Researcher: The target is a DUF302 domain-containing protein, with this sequence: MSEDPLKKLSDLASEAHTRIQQVHQHINPVVGVRRGMRDIGIPADAMTIDCLRTRRRIVLVLHDEDPGVLLYQFSTIDEDIGLDFQRMAMADVNVATLFSWMEDYFSDEAPDSPIH

The starting minibinder is: MKLKEMTDEELEDYAWDNADEIIIAKIKEDYDEVMAFNLEEDGEKLSIFYSKKYGAIIEEGLYTKETFLERLEELN

Structure prediction before any mutation:
Amino acid sequence: MSEDPLKKLSDLASEAHTRIQQVHQHINPVVGVRRGMRDIGIPADAMTIDCLRTRRRIVLVLHDEDPGVLLYQFSTIDEDIGLDFQRMAMADVNVATLFSWMEDYFSDEAPDSPIH
Amino acid sequence: MKLKEMTDEELEDYAWDNADEIIIAKIKEDYDEVMAFNLEEDGEKLSIFYSKKYGAIIEEGLYTKETFLERLEELN
């Protein structure tokens, strides 16, 4: 369990999803996990957390060459994902982290700045 | 082992490791997690629809986010 960072991230997202639904019933994201970048030679997995109501997307990337680091970006479902990823240690990522991101980004007030 | 000989939990474990795409949402009323795993097996595109409540269902074809959510509305 703890040796598979994608599964860890998915488990954290699932718990955060439950909590966001308990506090804000109108926030019910859809999570996507993609391993297919490896088929085109990119050694990374991606997770997206989509709020369909606001069309906002949180992008999370785990790159094999950057172990223990979460790359993340706040974007929208309708735009191409850029290269401006922020970084944090996976050890610092917890349920409260993801809950706060969902609450802040999916609550009808999108931040226009990448600074959070 | 053939997919149809697997238990529901074996299918979920297999699909987690082998799917190219996984779509995950929750049923609003009870927060049950529901997953669609998009796979290719023996050249055939197929999906596994999974939840603890409804078990695992092997289906021909792949889910999009849109068709997956349409199915979830039918379960509510």
């Amino acid at each position: 369990m703890s040796e598979d960072p994608l599964k860890k991230l998915s488990d954290l997202a699932s718990e955060a999803h439950t909590r966001i639904q308990q506090v804000h019933q109108h926030i019910n994201p859809v999570v996507g996990v993609r391993r297919g970048m490896r088929d085109i030679g990119i050694p990374a997995d991606a997770m997206t957390i989509d709020c369909l109501r606001t069309r906002r997307r949180i992008v999370l990337v785990l790159h094999d060459e950057d172990p223990g680091v979460l790359l993340y970006q706040f974007s929208t479902i309708d735009e191409d994902i850029g290269l401006d990823f922020q970084r944090m240690a996976m050890a610092d990522v917890n349920v409260a982290t993801l809950f706060s991101w969902m609450e802040d980004y999916f609550s009808d007030e999108a931040p226009d700045s990448p600074i959070h | 082992m053939k997919l149809k000989e697997m238990t529901d939990e074996e299918l979920e474990d297999y699909a987690w490791d082998n799917a190219d795409e996984i779509i995950i949402a929750k049923i609003k009323e009870d927060y049950d997690e529901v997953m669609a795993f998009n796979l290719e097996e023996d050249g055939e595109k197929l999906s596994i629809f999974y939840s603890k409540k409804y078990g695992a269902i092997i289906e021909e074809g792949l889910y999009t986010k849109e068709t997956f959510l349409e199915r979830l509305e039918e379960l509510n």

Modeller: All structures and outcomes here come from comparing computed predictions, not from measurements.

Researcher: True or false: with I22→R, K28→E and K65→G, the binder is predicted to bind less well than the starting design.

Modeller: True, far less well, and no reliable pose emerges. In the binder's first strand, I22 pairs backbones with target V33 and rests against its side chain. Binder K65, in the second helix, lies against target V30 and forms a salt bridge with D50, while loop residue K28 only grazes the target. Arginine may suit the nonpolar V33 poorly, but its effect isn't isolated.

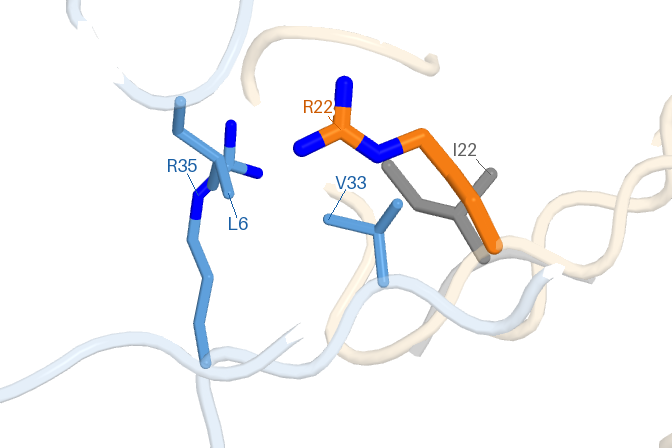
I22→R beside target L6, V33 and R35, with the old side chain gray, the new one orange and target residues blue. Only one of the repeated predictions is pictured each time, with dashes for its possible hydrogen bonds; the text counts only contacts that most of the models share.

Researcher: How is predicted binding affected by A19→G with E33→L?

Modeller: Very negatively, leaving the binder's placement uncertain. Binder E33, in the second strand, hydrogen-bonds to target S14, which a leucine side chain cannot do. Binder A19 only brushes target R35, though glycine could loosen its loop. Either change may be responsible.

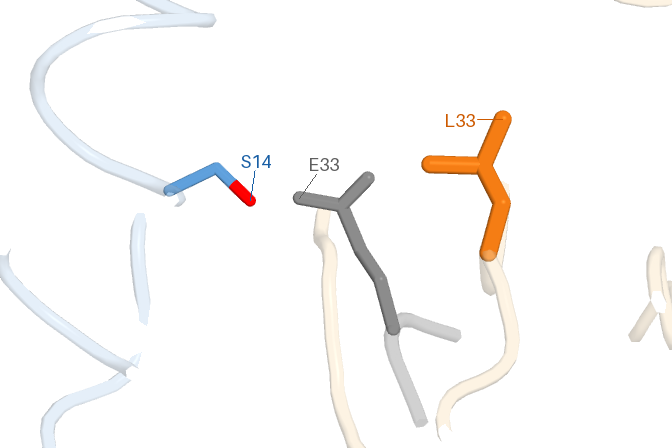
E33→L near target S14, with the variant laid onto the earlier design's pose.

Researcher: Can you tell me whether E12→M with K26→S improves or worsens modelled binding?

Modeller: It worsens it greatly. Binder K26, in the first strand, lies along target S14, H17 and T18, hydrogen-bonding to S14 and T18. Serine instead bonds to target H17 and, through its backbone, N28, but seems too short to cover that helix. In the binder's first helix, position 12 loses only a faint touch on target K7.

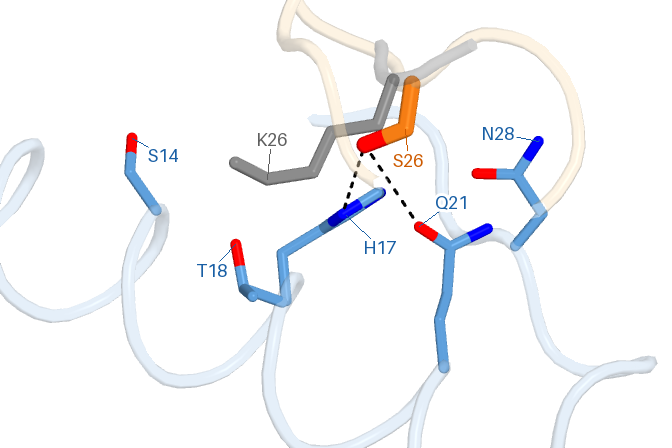
K26→S among target S14, H17, T18, Q21 and N28.

Researcher: Do W16→M, E21→D and L69→M reduce the binder's predicted hold?

Modeller: No, it is about the same, so the starting design stays. Methionine in the first helix gives up tryptophan's packing against target L6, K7 and S10, and aspartate in the first strand loses a salt bridge to target R34. Some strand packing goes too. Gains may compensate: binder M69, in the second helix, reaches target L52 as well as V30, and binder A19 and K65 add hydrogen bonds to target R35 and T48, respectively.

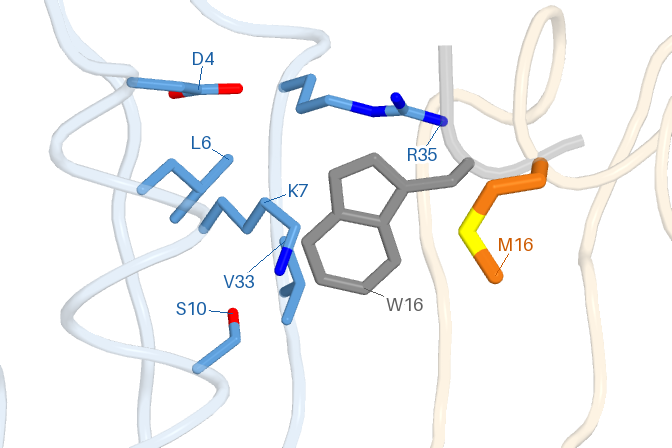
W16→M with target D4, L6, K7, S10, V33 and R35.

Researcher: Rate W16→Q, D20→Y and K26→Y together as positive, negative or null for predicted affinity.

Modeller: Strongly negative, most likely. Glutamine loses the tryptophan's packing and hardly reaches target R35. Binder Y20, in the first strand, keeps the backbone pairing with that arginine. Binder Y26 still lies against target S14 and H17 but lacks lysine's hydrogen bonds. Since the previous candidate tolerates losing W16, position 26 is a reasonable suspect.

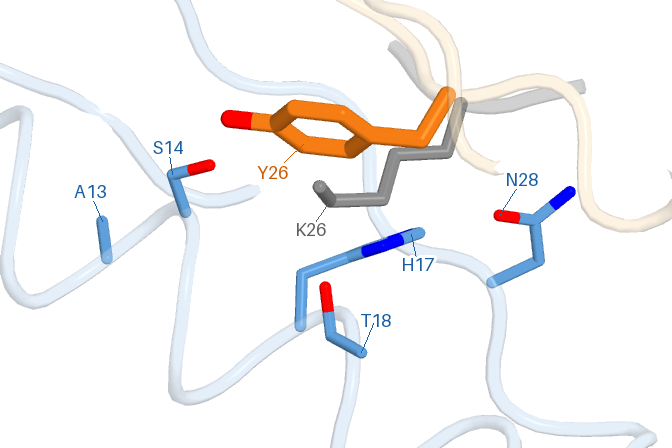
K26→Y beside target S14, H17, T18 and N28.

Researcher: True or false: with K26→F, Y31→D and K65→D, expected binding falls below the best design so far.

Modeller: True, it is predicted to be weaker. Of lysine's partners, phenylalanine retains only target H17. Binder Y31, in the second strand, loses its packing against target Q21 and Q22, and position 65 lets go of target V30 and D50. With losses at all three sites, none can be singled out.

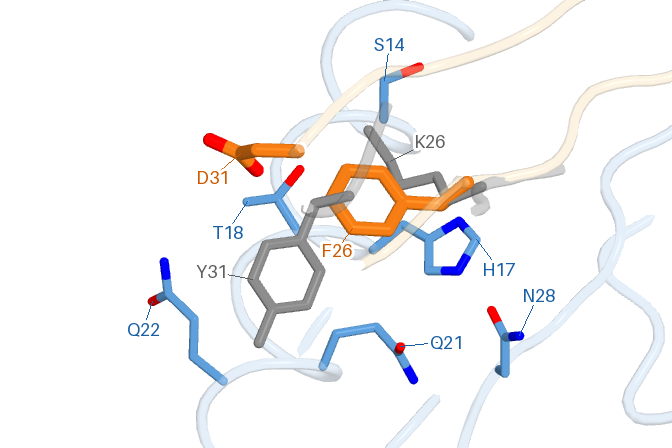
K26→F and Y31→D near target S14, H17, T18, Q21 and Q22.

Researcher: How is binding affected by Y31→K, M35→K and L62→E?

Modeller: Positively, in the prediction, and this candidate becomes the best design so far. The contacts don't explain why. Binder K31 loses the tyrosine's packing, K35 in the same strand sits near the like charge of target K7, and binder loop position 62 makes no lasting contact before or after. Binder K26 also loses its contacts with target S14.

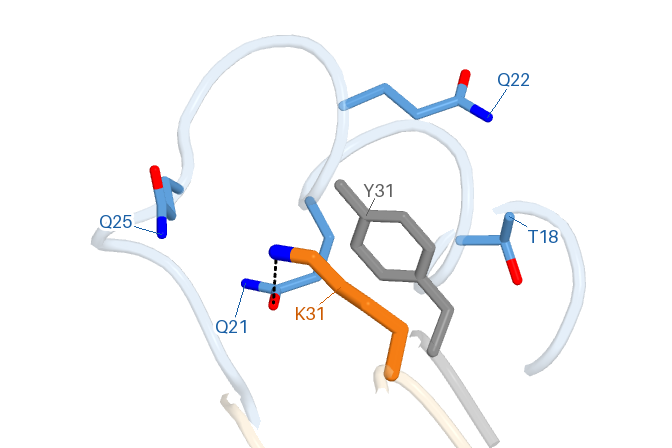
Y31→K with target T18, Q21, Q22 and Q25.

Researcher: Does adding A15→G and K65→D to that design improve or worsen binding?

Modeller: It worsens predicted binding sharply, with no dependable pose. Aspartate removes the lysine that meets target V30, T48 and D50, and might be repelled by D50. Binder A15 has no steady contact, but glycine could destabilize the first helix. Both are only guesses about this particular sequence.

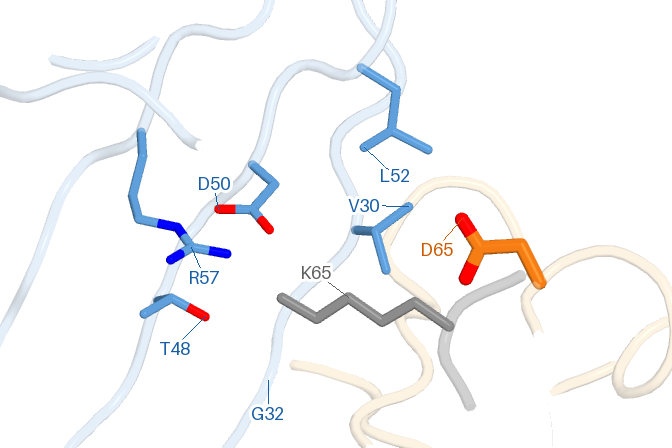
K65→D near target V30, T48, D50 and R57, with the variant laid onto the earlier design's pose.

Researcher: Does E21→Q with I22→L reduce how well the binder holds on?

Modeller: Yes, the computed hold is reduced. Leucine preserves both the backbone pairing and the packing with target V33, while neutral glutamine loses the salt bridge to target R34. That is the visible loss, but the earlier candidate with E21→D tolerates it, so leucine's different shape may also matter.

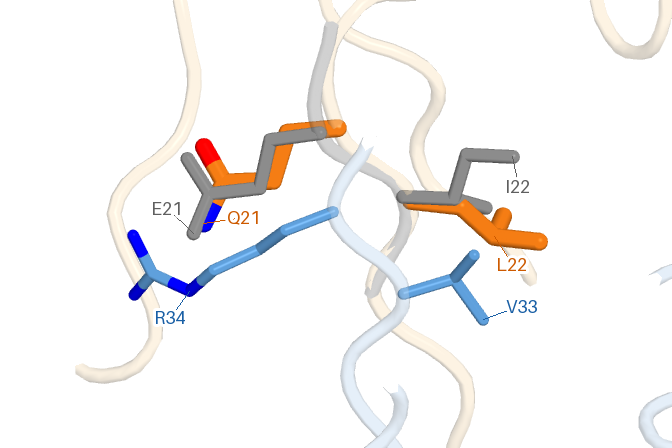
I22→L and E21→Q beside target V33 and R34.

Researcher: How would you rate D20→S, I22→F and K65→D for affinity: positive, negative or null?

Modeller: Very negative, by prediction. Binder position 20 keeps its backbone bond to target R35 but loses the one to G36. Phenylalanine still pairs with and touches target V33. Binder D65 trades lysine's contacts for a salt bridge to target R34. The bulky ring may disturb the strand's fit, although this candidate cannot establish that.

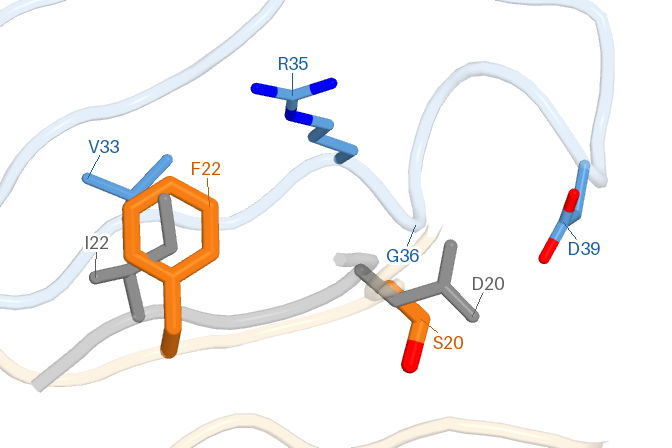
D20→S and I22→F with target V33, R35, G36 and D39.

Researcher: True or false: E21→D, K65→R and L69→I leave predicted binding weaker than in the best design so far.

Modeller: False; it is about equal, and the substitutions aren't kept. Binder D21 again loses the bridge to target R34, suggesting that it is dispensable. Arginine keeps the bridge to target D50 and adds packing against L52, though near the target's positive R55 and R57. Isoleucine touches target V30 as leucine does.

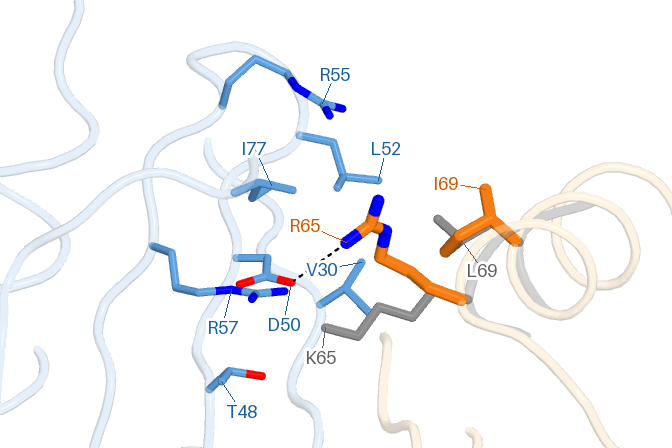
K65→R and L69→I among target V30, D50, L52, R55 and R57.

Researcher: What happens to modelled binding with W16→F, I22→Y and K26→Y?

Modeller: It drops steeply. Phenylalanine keeps the packing against target L6, K7 and S10 but lacks the ring nitrogen for tryptophan's hydrogen bond to D4. Binder Y22 retains target V33 and adds a bond to S10. Binder Y26 lies against target H17, T18 and Q21 but loses the bond to T18. So much contact survives that these losses explain the drop only partly.

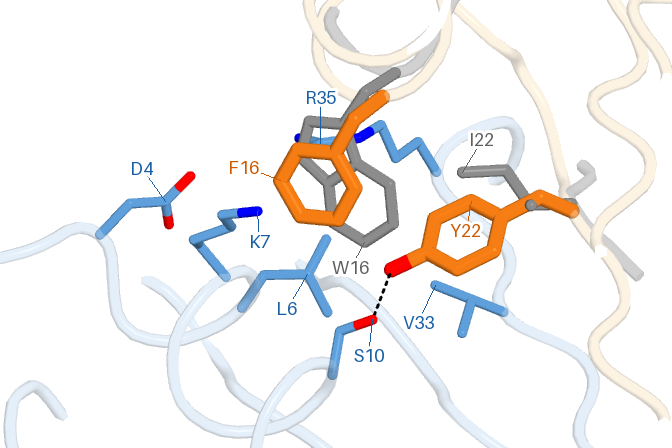
W16→F and I22→Y with target D4, L6, K7, S10 and V33.

Researcher: Can you tell me whether A19→P, K35→D and L69→M improve or worsen binding?

Modeller: They are predicted to worsen it greatly. Binder D35 removes the like-charge encounter with target K7, and methionine still touches target V30. However, binder D20 loses its backbone pairing with target R35, and binder W16 its bond to target D4. Proline's rigid backbone may distort the loop between those two binder residues.

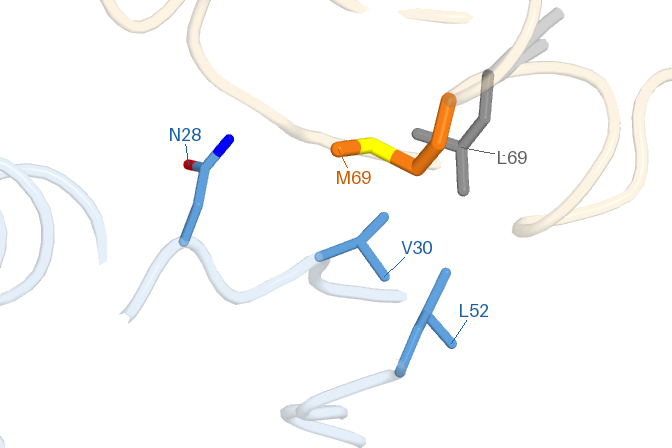
L69→M beside target N28, V30 and L52.

Researcher: Do I22→F, I24→E and E33→G loosen the expected hold?

Modeller: Yes, by a lot. Phenylalanine keeps its contacts with target V33. Binder position 24, in the first strand, still pairs backbones with target V31, but glutamate trades packing there for a hydrogen bond to target S14. Glycine removes binder E33's bond to that serine, while binder K26 regains its own. Putting a charge against valine plausibly contributes.

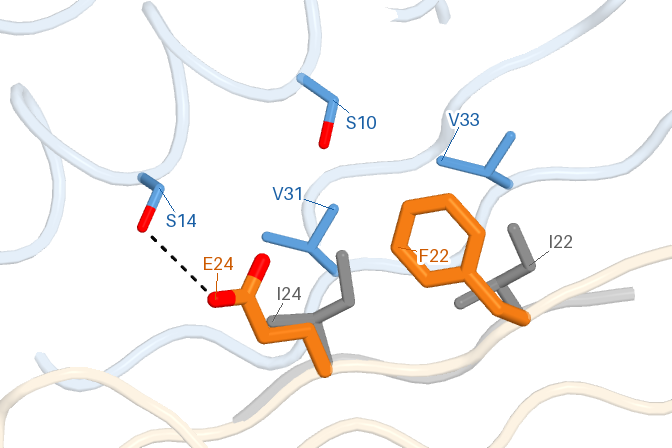
I24→E and I22→F near target S10, S14, V31 and V33.

Researcher: Rate A15→G, I23→R and D32→E as positive, negative or null for predicted affinity.

Modeller: Positive, most likely, and all three enter the best design so far. Binder positions 15 and 32 make no stable contact, and R23, in the first strand, only skims target V31, much as isoleucine does. The second helix changes partners: binder F68 takes over target V30 from binder K65 and L69, and L69 now meets target L52. That repacking may help, but which substitution causes it is unclear.

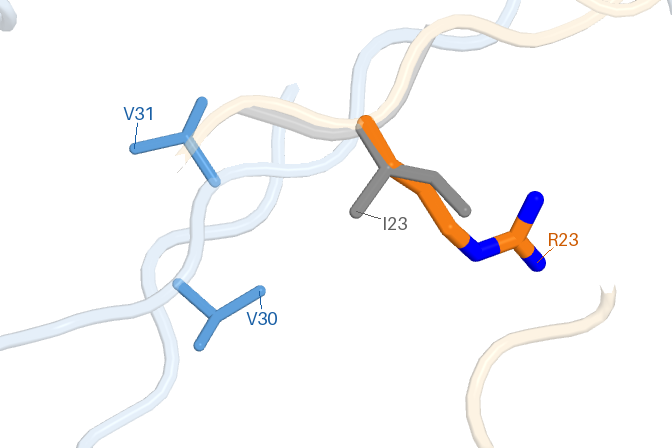
I23→R beside target V30 and V31.

Researcher: True or false: with W16→Y, K26→L and F68→M, the binder no longer matches that design's predicted binding.

Modeller: True; it falls far short and cannot be placed reliably. The candidate replaces the tryptophan spanning target D4, L6, K7, S10 and V33, the lysine on target H17 and T18, and the ring on target V30. Leucine cannot supply lysine's side-chain hydrogen bond, and altering three contact patches at once may be too much.

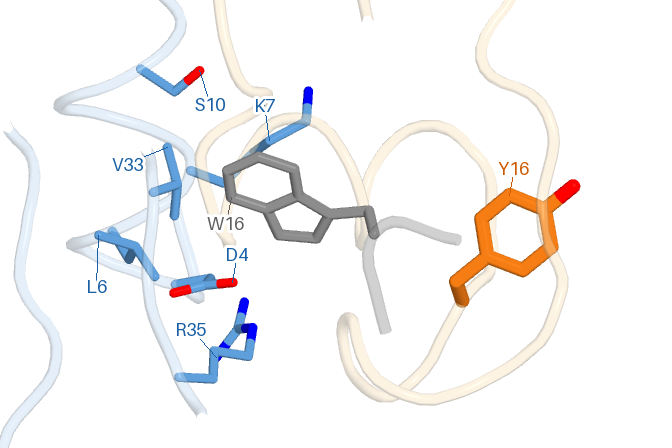
W16→Y among target D4, L6, K7, S10 and V33, with the variant laid onto the earlier design's pose.

Researcher: How do D20→M, I24→K and K28→R affect computed binding?

Modeller: Very negatively, with no trustworthy pose. Binder D20 holds target R35 and G36 through its backbone, which methionine could in principle preserve, and binder K28 scarcely meets target N28. Suspicion therefore falls on position 24, where a charge again replaces the nonpolar side chain against target V31.

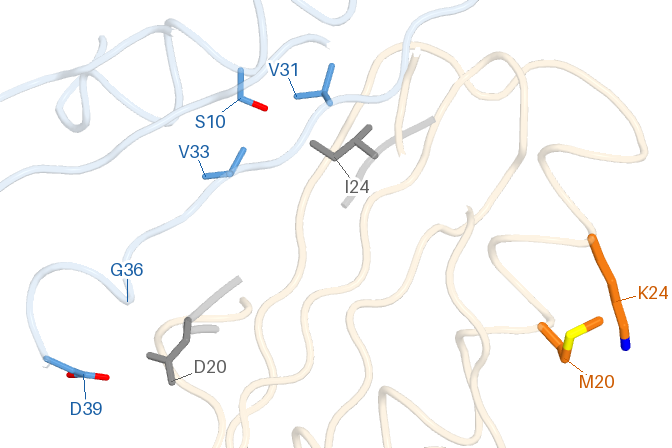
D20→M and I24→K near target V31, V33, G36 and D39, with the variant laid onto the earlier design's pose.

Researcher: Does A19→S with I24→F improve or worsen predicted binding?

Modeller: It worsens it severely, and the pose is again uncertain. Phenylalanine is nonpolar, so the site beside target V31 may need isoleucine's compact shape as well as its chemistry. Yet every candidate changing binder A19 also fares badly, despite its slight contact with target R35, so serine could share the blame.

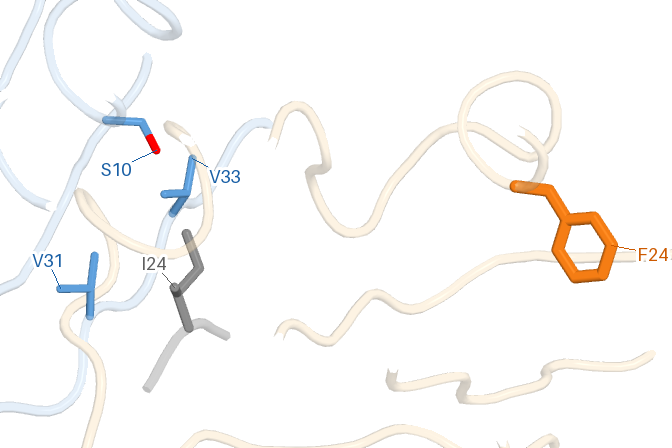
I24→F beside target S10, V31 and V33, with the variant laid onto the earlier design's pose.

Researcher: Does D8→L with K65→D reduce the binder's hold?

Modeller: No, the predicted hold becomes firmer, and both are kept. Binder position 65 swaps its salt bridge with target D50 for one with R34 and no longer puts a positive charge near target R57. Binder R23 now lies near target R34 too, so aspartate may ease their repulsion. Binder A19 gains a backbone bond to target R35, while binder D20 loses its bond to target G36. Position 8, in the binder's first helix, stays out of steady contact but could contribute indirectly.

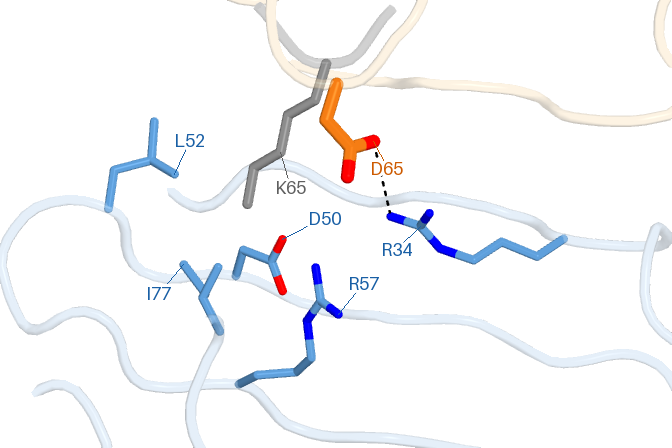
K65→D with target R34, D50, L52 and R57.

Researcher: Which design is best overall?

Modeller: That last candidate, which is predicted to bind far better than the start, with a confidently modelled interface. It carries D8→L, A15→G, I23→R, Y31→K, D32→E, M35→K, L62→E and K65→D.

Its sequence is: MKLKEMTLEELEDYGWDNADEIRIAKIKEDKEEVKAFNLEEDGEKLSIFYSKKYGAIIEEGEYTDETFLERLEELN

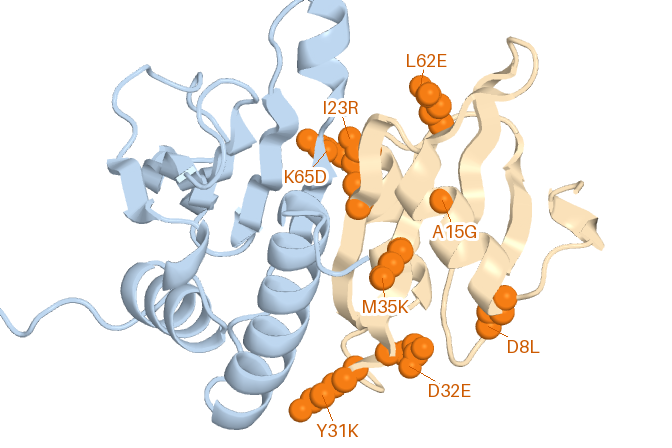
The whole final complex, with the target pale blue, the binder pale orange and side chains that differ from the start as orange spheres.

Researcher: What does this target want from a binder?

Modeller: The predictions favor a strand whose positions 20, 22 and 24 pair backbones with target R35, V33 and V31, with isoleucine at 22 and 24 and alanine just before it at 19. Around that strand, they favor tryptophan at 16 against target L6, K7 and S10, lysine at 26 along target H17 and T18, and glutamate at 33 bonding to target S14. Nonpolar side chains at binder 68 and 69 cover target V30 and L52.

Binder position 65 depends on context. Aspartate bridges to target R34 in the best design, yet appears in three losing candidates, one of which also has the G15 that is later kept.

The predictions disfavor charged or aromatic side chains at binder 22 and 24, and replacing A19, K26 or E33. Because every candidate combines substitutions, these preferences are inferences from recurring patterns.